# Fitting a nanobody to an HMA domain

The target is an HMA domain-containing protein from Chitinophaga: MLGIFRTNITTVQDRNNVINAISAQFAINACSVDLEDCDKVLRIDSPQSLTEQTIIDFVSLMGFNCAILD

The starting binder is a nanobody: QLQLVESGGGLVQPGGSLRLSCEASGFTFIINVVGWYRQAPGKQRELVAFILNNGFTTYADSVKGRFTISRDNAKNTVYLQMNSLRPEDTAIYYCATVVIRPGPTPSVDVYWGKGTPVTVSS

Predicted structure:
């Protein structure tokens, strides 16, 4: 799965927490949050067959907005 | 099977403190992610605090510095210490656990407690 999401993650601490949480719960090849981007883009490359909705639900439960980037 | 029981809610004056407890049966918090959420009348349910299975915590901006989430793995219990309470903290407080179901298509399941009411009023 290759996923690209718009978020409202704005701090280094929140980025690290989100990346750590995703990496602990799913198999991940790469995961990043671009804090310099206006959309605070979360990028996920996973060998698992994850759905975008699974990532959206998980990140939203952590208290952040998360939506598929158009 | 899976049960979450919240306790510790009640009526408290502004500036007061309460400690909420969430005790689990049928699973353990050490392998699950746990959150406290609240819902005031006429409002959407919102996150208050979230604790990851590795111990990292996240707080809503409105409660940072006033609320502390913690867990006691020996008691299979997660706590929310609420200090400097304000009338706008009045809500029903729910704990929830997040279960990641492994498999070819992993999914997120959320289990909710029944809630404990908190009223902050003079």
């Amino acid at each position: 799965m290759l996923g690209i999401f718009r978020t409202n993650i704005t701090t280094v601490q929140d980025r690290n927490n989100v990346i750590n949480a995703i990496s602990a719960q799913f198999a991940i090849n790469a995961c990043s949050v671009d804090l310099e981007d206006c959309d605070k883009v979360l990028r996920i490359d996973s060998p698992q067959s994850l759905t975008e909705q699974t990532i959206i639900d998980f990140v939203s439960l952590m208290g952040f907005n998360c939506a598929i980037l158009d | 099977q899976l049960q979450l029981v919240e306790s510790g809610g009640g009526l408290v004056q502004p500036g007061g403190s309460l400690r909420l407890s969430c005790e689990a049966s049928g699973f353990t918090f050490i392998i699950n992610v746990v959150g406290w959420y609240r819902q005031a009348p006429g409002k959407q349910r919102e996150l208050v605090a979230f604790i990851l299975n590795n111990g990292f915590t996240t707080y809503a901006d409105s409660v940072k510095g006033r609320f502390t989430i913690s867990r006691d793995n020996a008691k299979n219990t997660v706590y929310l210490q609420m200090n400097s309470l304000r009338p706008e903290d009045t809500a029903i407080y729910y704990c929830a656990t997040v279960v990641i179901r492994p498999g070819p298509t992993p999914s997120v399941d959320v289990y909710w407690g029944k809630g404990t009411p908190v009223t902050v009023s003079s």

The site spans two target helices, one bearing Ala21 and Gln25, the other Thr54, Phe58, Leu61 and Met62, plus a loop around Leu50. The nanobody meets it with its framework and three binding loops, CDR1 to CDR3. Numbering is sequential along each chain.

Every structure and outcome here is computed, and no binding has been measured. Each design is compared with its parent, the best design so far.

## CDR2 and CDR3 along the helices

Problem: What does editing Leu52 to Met in CDR2 do?

Solution: Predicted binding is about the same, so the parent stays. Both hydrophobic side chains rest on target Ala21, although neighbouring binder Asn53 loses its hydrogen bond to target Gln25.

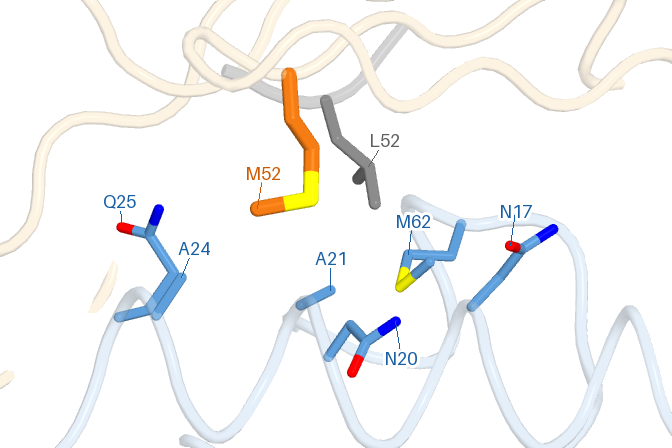
Leu52 to Met near target Ala21 and Gln25, with the old side chain gray, the new one orange and target residues blue. Each close-up shows one of several predicted models, with close polar atoms joined by dashes; the text follows the consensus of the predictions, so the two can differ.

Problem: What about Ile30 to Asp in CDR1, with Ile100 to Glu and Pro106 to Ile in CDR3?

Solution: This is a comparable predicted binder and is not kept. Glu100 trades packing on target Gln25 and Phe26 for a hydrogen bond to Gln25. Ile106 gains a backbone bond with target Ser49 but loses the one to Thr54. Position 30 makes no lasting contact either way. Gains and losses may cancel.

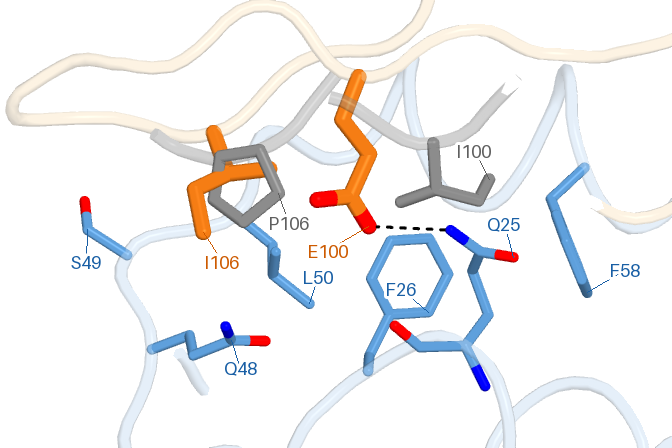
Pro106 to Ile and Ile100 to Glu, with target Gln25, Phe26 and Gln48 to Leu50.

Problem: Does Val98 to Leu in CDR3 matter?

Solution: Expected binding barely moves, and the parent stands. The longer side chain covers the same target Phe58 and Leu61, while binder Pro106 loses its bond to target Thr54 and binder Val110 leaves target Leu61.

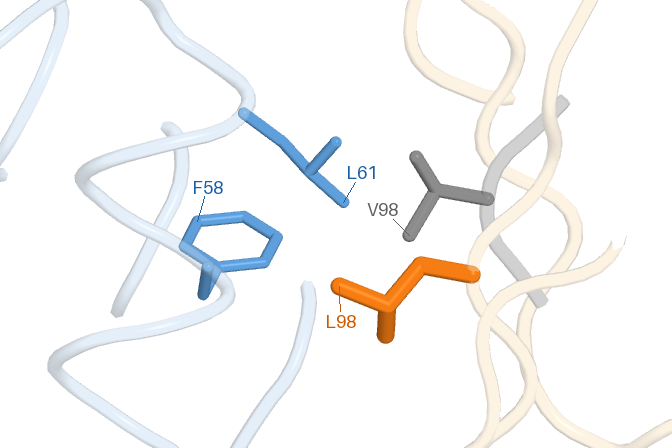
Val98 to Leu beside target Phe58 and Leu61.

Problem: How does Phe50 to Tyr in CDR2 fare alongside Ile100 to Glu and Ser107 to Gln in CDR3?

Solution: It is a poorer predicted binder. In the parent, Phe50 lies against target Met62, Ile100 against target Gln25 and Phe26, and Ser107 grazes target Thr54. The new design cannot be placed reliably, so contacts cannot single out a cause.

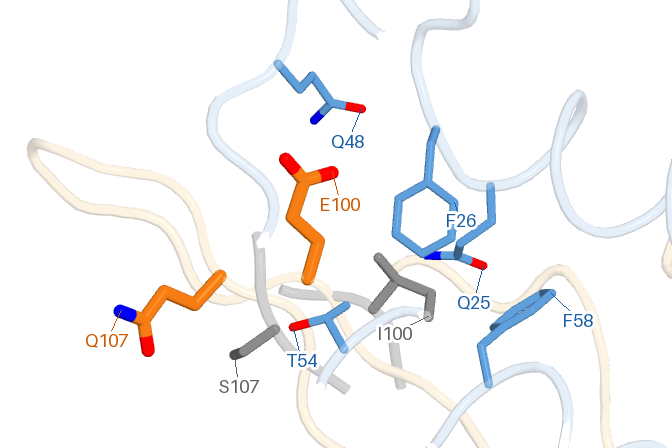
Ile100 to Glu and Ser107 to Gln, with target Gln25, Phe26 and Thr54.

Problem: And Phe50 to Ser alone?

Solution: A weaker binder is expected, with no dependable binding position. Small, polar serine probably cannot replace the aromatic ring against target Met62.

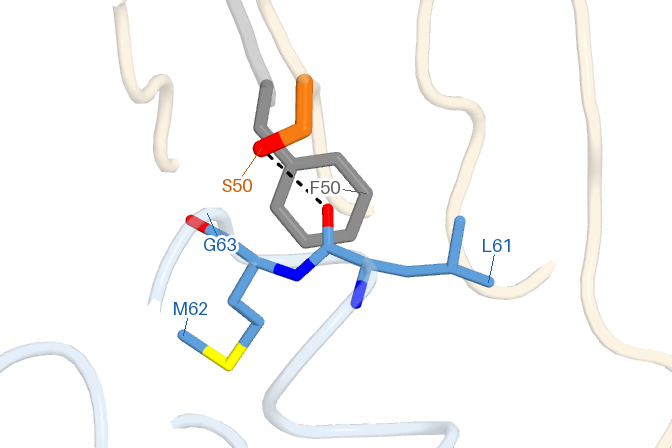
Phe50 to Ser near target Leu61, Met62 and Gly63.

Problem: What happens with Phe50 to Gly?

Solution: This too is a poorer predicted binder, and its placement is uncertain. Glycine offers target Met62 no side chain, again suggesting that the ring helps seat the nanobody. Phe50 stays.

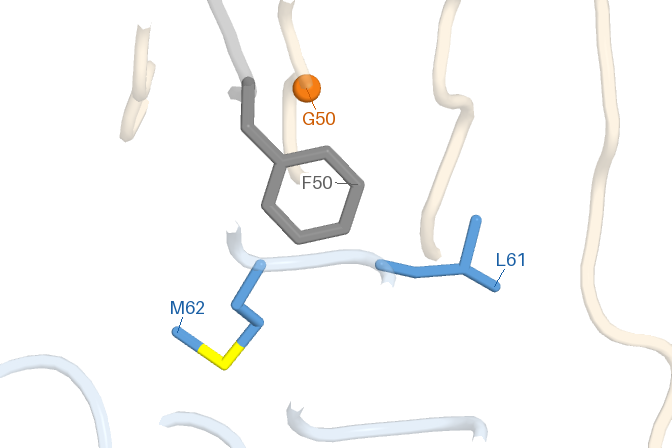
Phe50 to Gly beside target Leu61 and Met62.

## The target's loop and helical face

Problem: What comes of Ile31 to Gly in CDR1, with Val98 to Leu and Pro106 to Ile?

Solution: The design is a far better predicted binder and becomes the parent. Ile106 keeps proline's contacts with target Leu50 and Thr54, adds packing on Gln48, and forms backbone hydrogen bonds with Ser49 and Thr51. Unlike proline, isoleucine has a backbone NH to donate, which may help this pairing. Binder Thr105 also bonds to target Ser49.

Leu98 now reaches target Asp57, and Gly31 brushes target Gln25 where isoleucine had no stable contact. No edit earns sole credit: Leu98 alone changes little, and Ile106 also appears in a neutral combination.

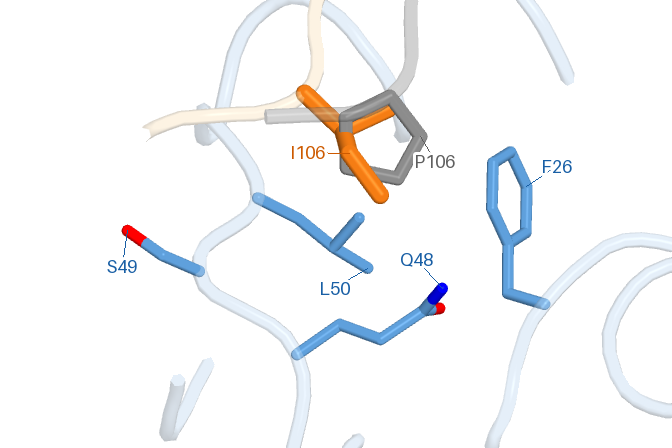
Pro106 to Ile with target Phe26, Gln48, Ser49 and Leu50.

Problem: How does this parent take Leu52 to Lys?

Solution: The result is expected to be a much weaker binder. Lysine still touches target Ala21, so contacts alone do not explain the drop. Putting a charge against a nonpolar patch may be costly.

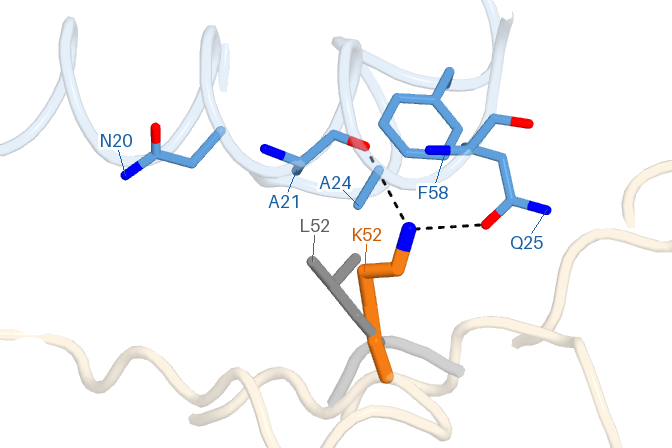
Leu52 to Lys near target Ala21, Ala24 and Phe58.

Problem: What about Phe50 to Arg, Leu52 to His and Leu98 to Ile together?

Solution: They give a far poorer predicted binder with no reliable placement, and the parent stays. Its three residues cover target Ala21, Asp57, Phe58, Leu61 and Met62. More polar side chains may suit this largely hydrophobic surface badly, but the edits cannot be separated.

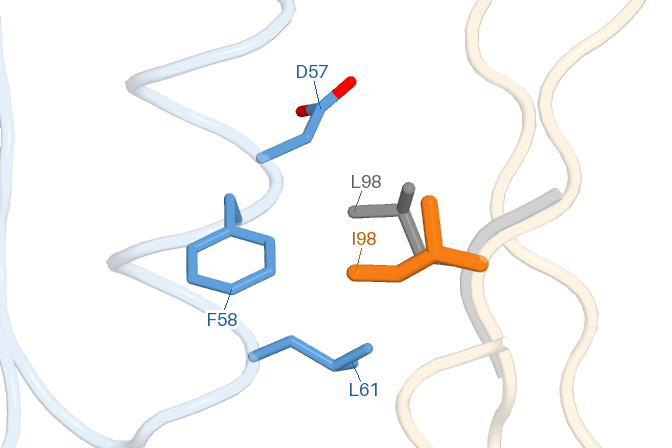
Leu98 to Ile, laid onto the parent's pose, with target Asp57, Phe58 and Leu61.

## Along CDR3

Problem: Does Pro104 to Glu shift anything?

Solution: Predicted binding holds level, and the edit is dropped. Either residue only skims target Ser49, so the new charge seems to have little to interact with.

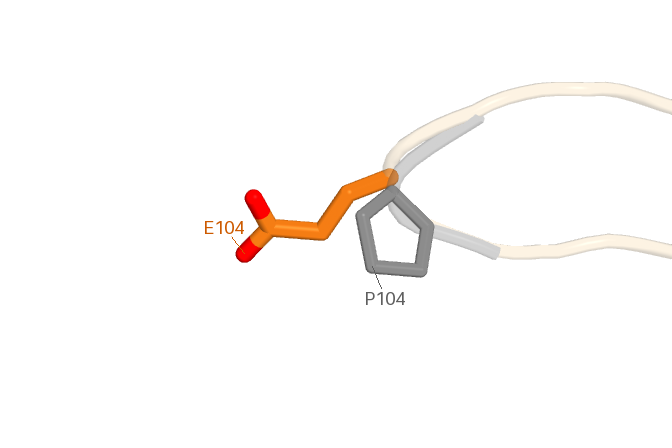
Pro104 to Glu, with no target residue close enough to draw.

Problem: What follows from Val108 to Gly?

Solution: A better predicted binder results, and it becomes the parent. Valine's packing on target Thr54 and Asp57 gives way to a backbone hydrogen bond to Thr54, which binder Ile106 no longer makes. Binder Gly31 also gains a backbone bond to target Gln25. Removing the side chain may let CDR3 settle more comfortably against the helix.

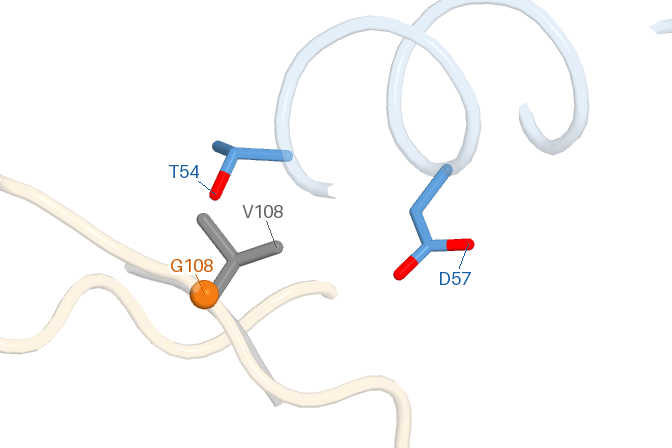
Val108 to Gly beside target Thr54 and Asp57.

Problem: And Ile100 to Leu?

Solution: The design is expected to bind about as well and is not kept. Leucine retains target Phe26 and adds Gln25, but the two similarly sized hydrophobic residues appear interchangeable.

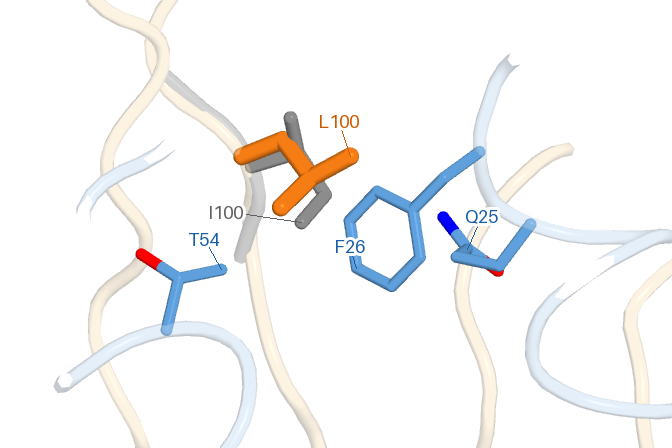
Ile100 to Leu with target Gln25, Phe26 and Thr54.

## The hydrophobic centre and its rim

Problem: What does Val33 to Pro in CDR1 do?

Solution: It is expected to make a stronger binder and is carried forward. Both residues sit on target Phe58, which binder Phe50 now also reaches, while binder Val110 and Trp112 leave target Leu61. Proline restricts the backbone and may help arrange its neighbours around the target's ring.

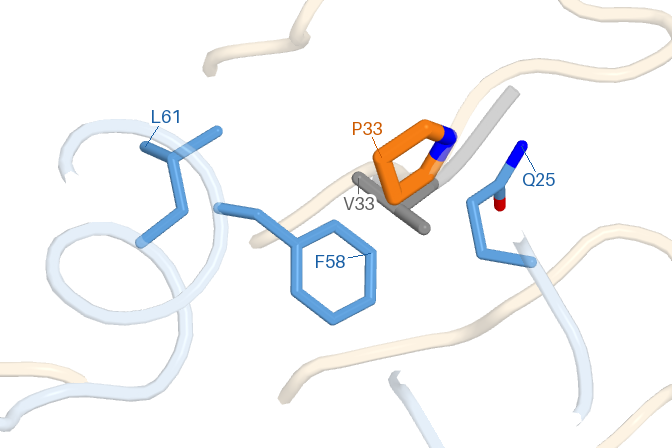
Val33 to Pro near target Gln25, Phe58 and Leu61.

Problem: How do Leu52 to Thr, Ile100 to Leu and CDR3's Pro102 to Arg combine?

Solution: Predicted binding is similar, so the parent remains. Thr52 keeps target Ala21 and exchanges Phe58 for Ala24. Leu100 preserves isoleucine's contacts, and Arg102 only grazes target Gln25. Uncharged threonine seems tolerable at 52, at least in this company.

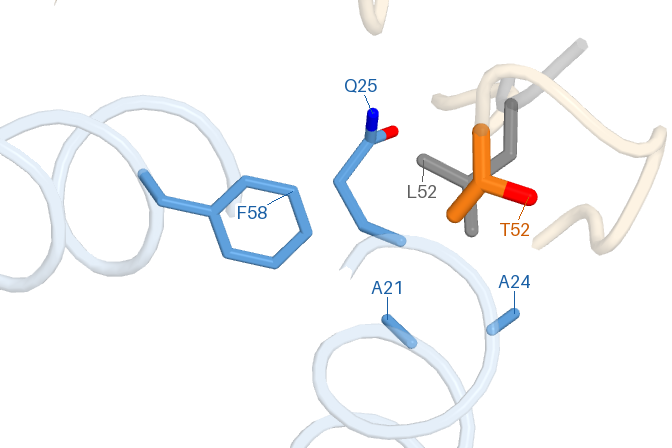
Leu52 to Thr with target Ala21, Ala24, Gln25 and Phe58.

Problem: What is the effect of Thr105 to Val in CDR3?

Solution: It is an equivalent predicted binder, and threonine stays. Valine lacks the hydroxyl and loses the hydrogen bond to target Ser49, along with contact to Leu50, but still rests on Ser49. That bond appears dispensable.

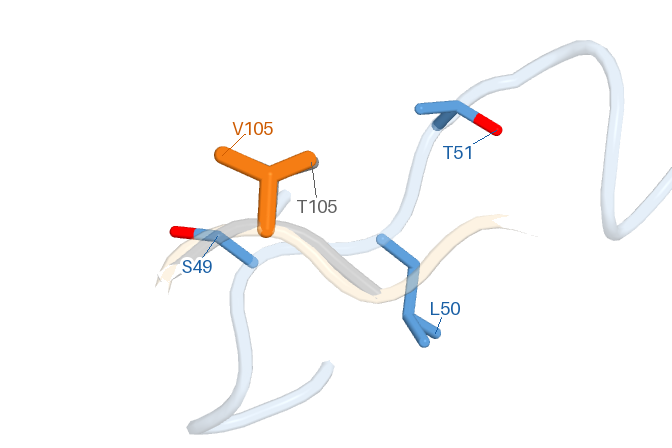
Thr105 to Val beside target Ser49, Leu50 and Thr51.

Problem: What about Pro33 to Tyr, with Thr105 to Leu and Val110 to Asn in CDR3?

Solution: This is a poorer predicted binder and is set aside. Tyr33 spreads from target Phe58 onto Leu61 and Met62, Asn110 bonds to the backbone of target Asp57, and Leu105 loses the bond to target Ser49. Binder Phe50 and Leu52 both leave target Phe58. The bulky tyrosine may displace them, though it is not tested alone.

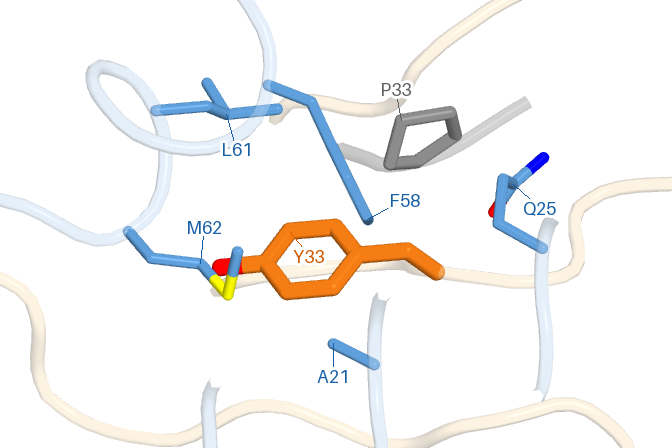
Pro33 to Tyr with target Gln25, Phe58, Leu61 and Met62.

Problem: Does Phe29 to Leu in CDR1 make a difference?

Solution: Expected binding is essentially unchanged, and the parent stays. Neither residue makes a persistent target contact.

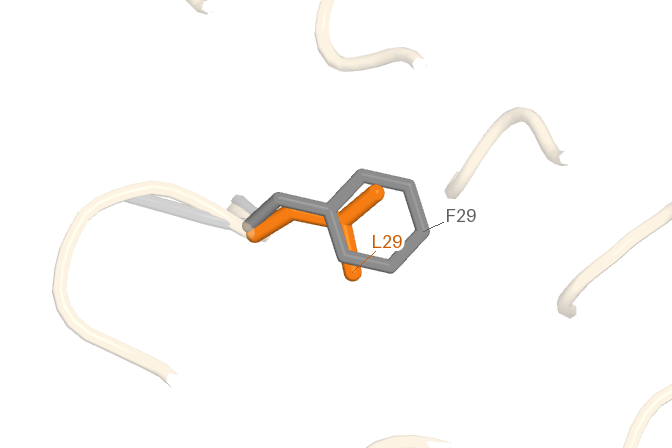
Phe29 to Leu, with no target residue near enough to show.

## The whole interface

The best design, a far better predicted binder than the start, carries Ile31 to Gly, Val33 to Pro, Val98 to Leu, Pro106 to Ile and Val108 to Gly: QLQLVESGGGLVQPGGSLRLSCEASGFTFIGNPVGWYRQAPGKQRELVAFILNNGFTTYADSVKGRFTISRDNAKNTVYLQMNSLRPEDTAIYYCATLVIRPGPTISGDVYWGKGTPVTVSS

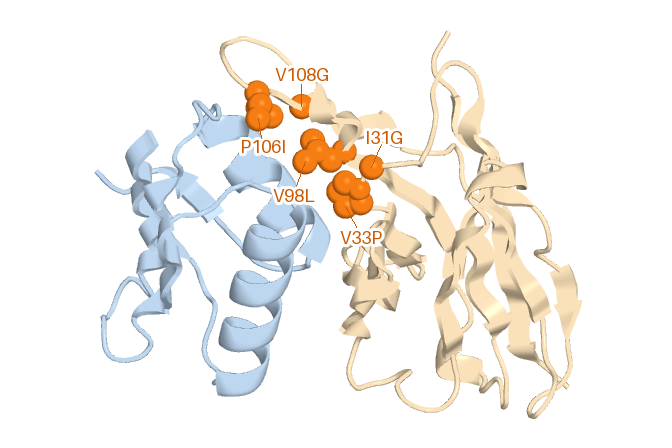
The final complex, with the target pale blue, the binder pale orange and side chains that differ from the start as orange spheres.

The predictions favor a hydrophobic cluster around target Phe58, built from binder Pro33, Phe50, Leu52 and Leu98. Phe50 also covers target Leu61 and Met62, alongside framework Tyr37 and Leu47. At binder position 100, either isoleucine or leucine suits target Gln25 and Phe26.

Around that cluster, they favor backbone hydrogen bonds: Ile106 with target Ser49 and Thr51, Gly108 with target Thr54, and Gly31 with target Gln25. Of these residues, only Gly108 is tested alone. Binder positions 29, 104 and 105 tolerate the single edits tried.

The predictions argue against shrinking Phe50 or placing lysine at 52 and, less certainly, against other polar replacements at 50 or a bulky residue at 33.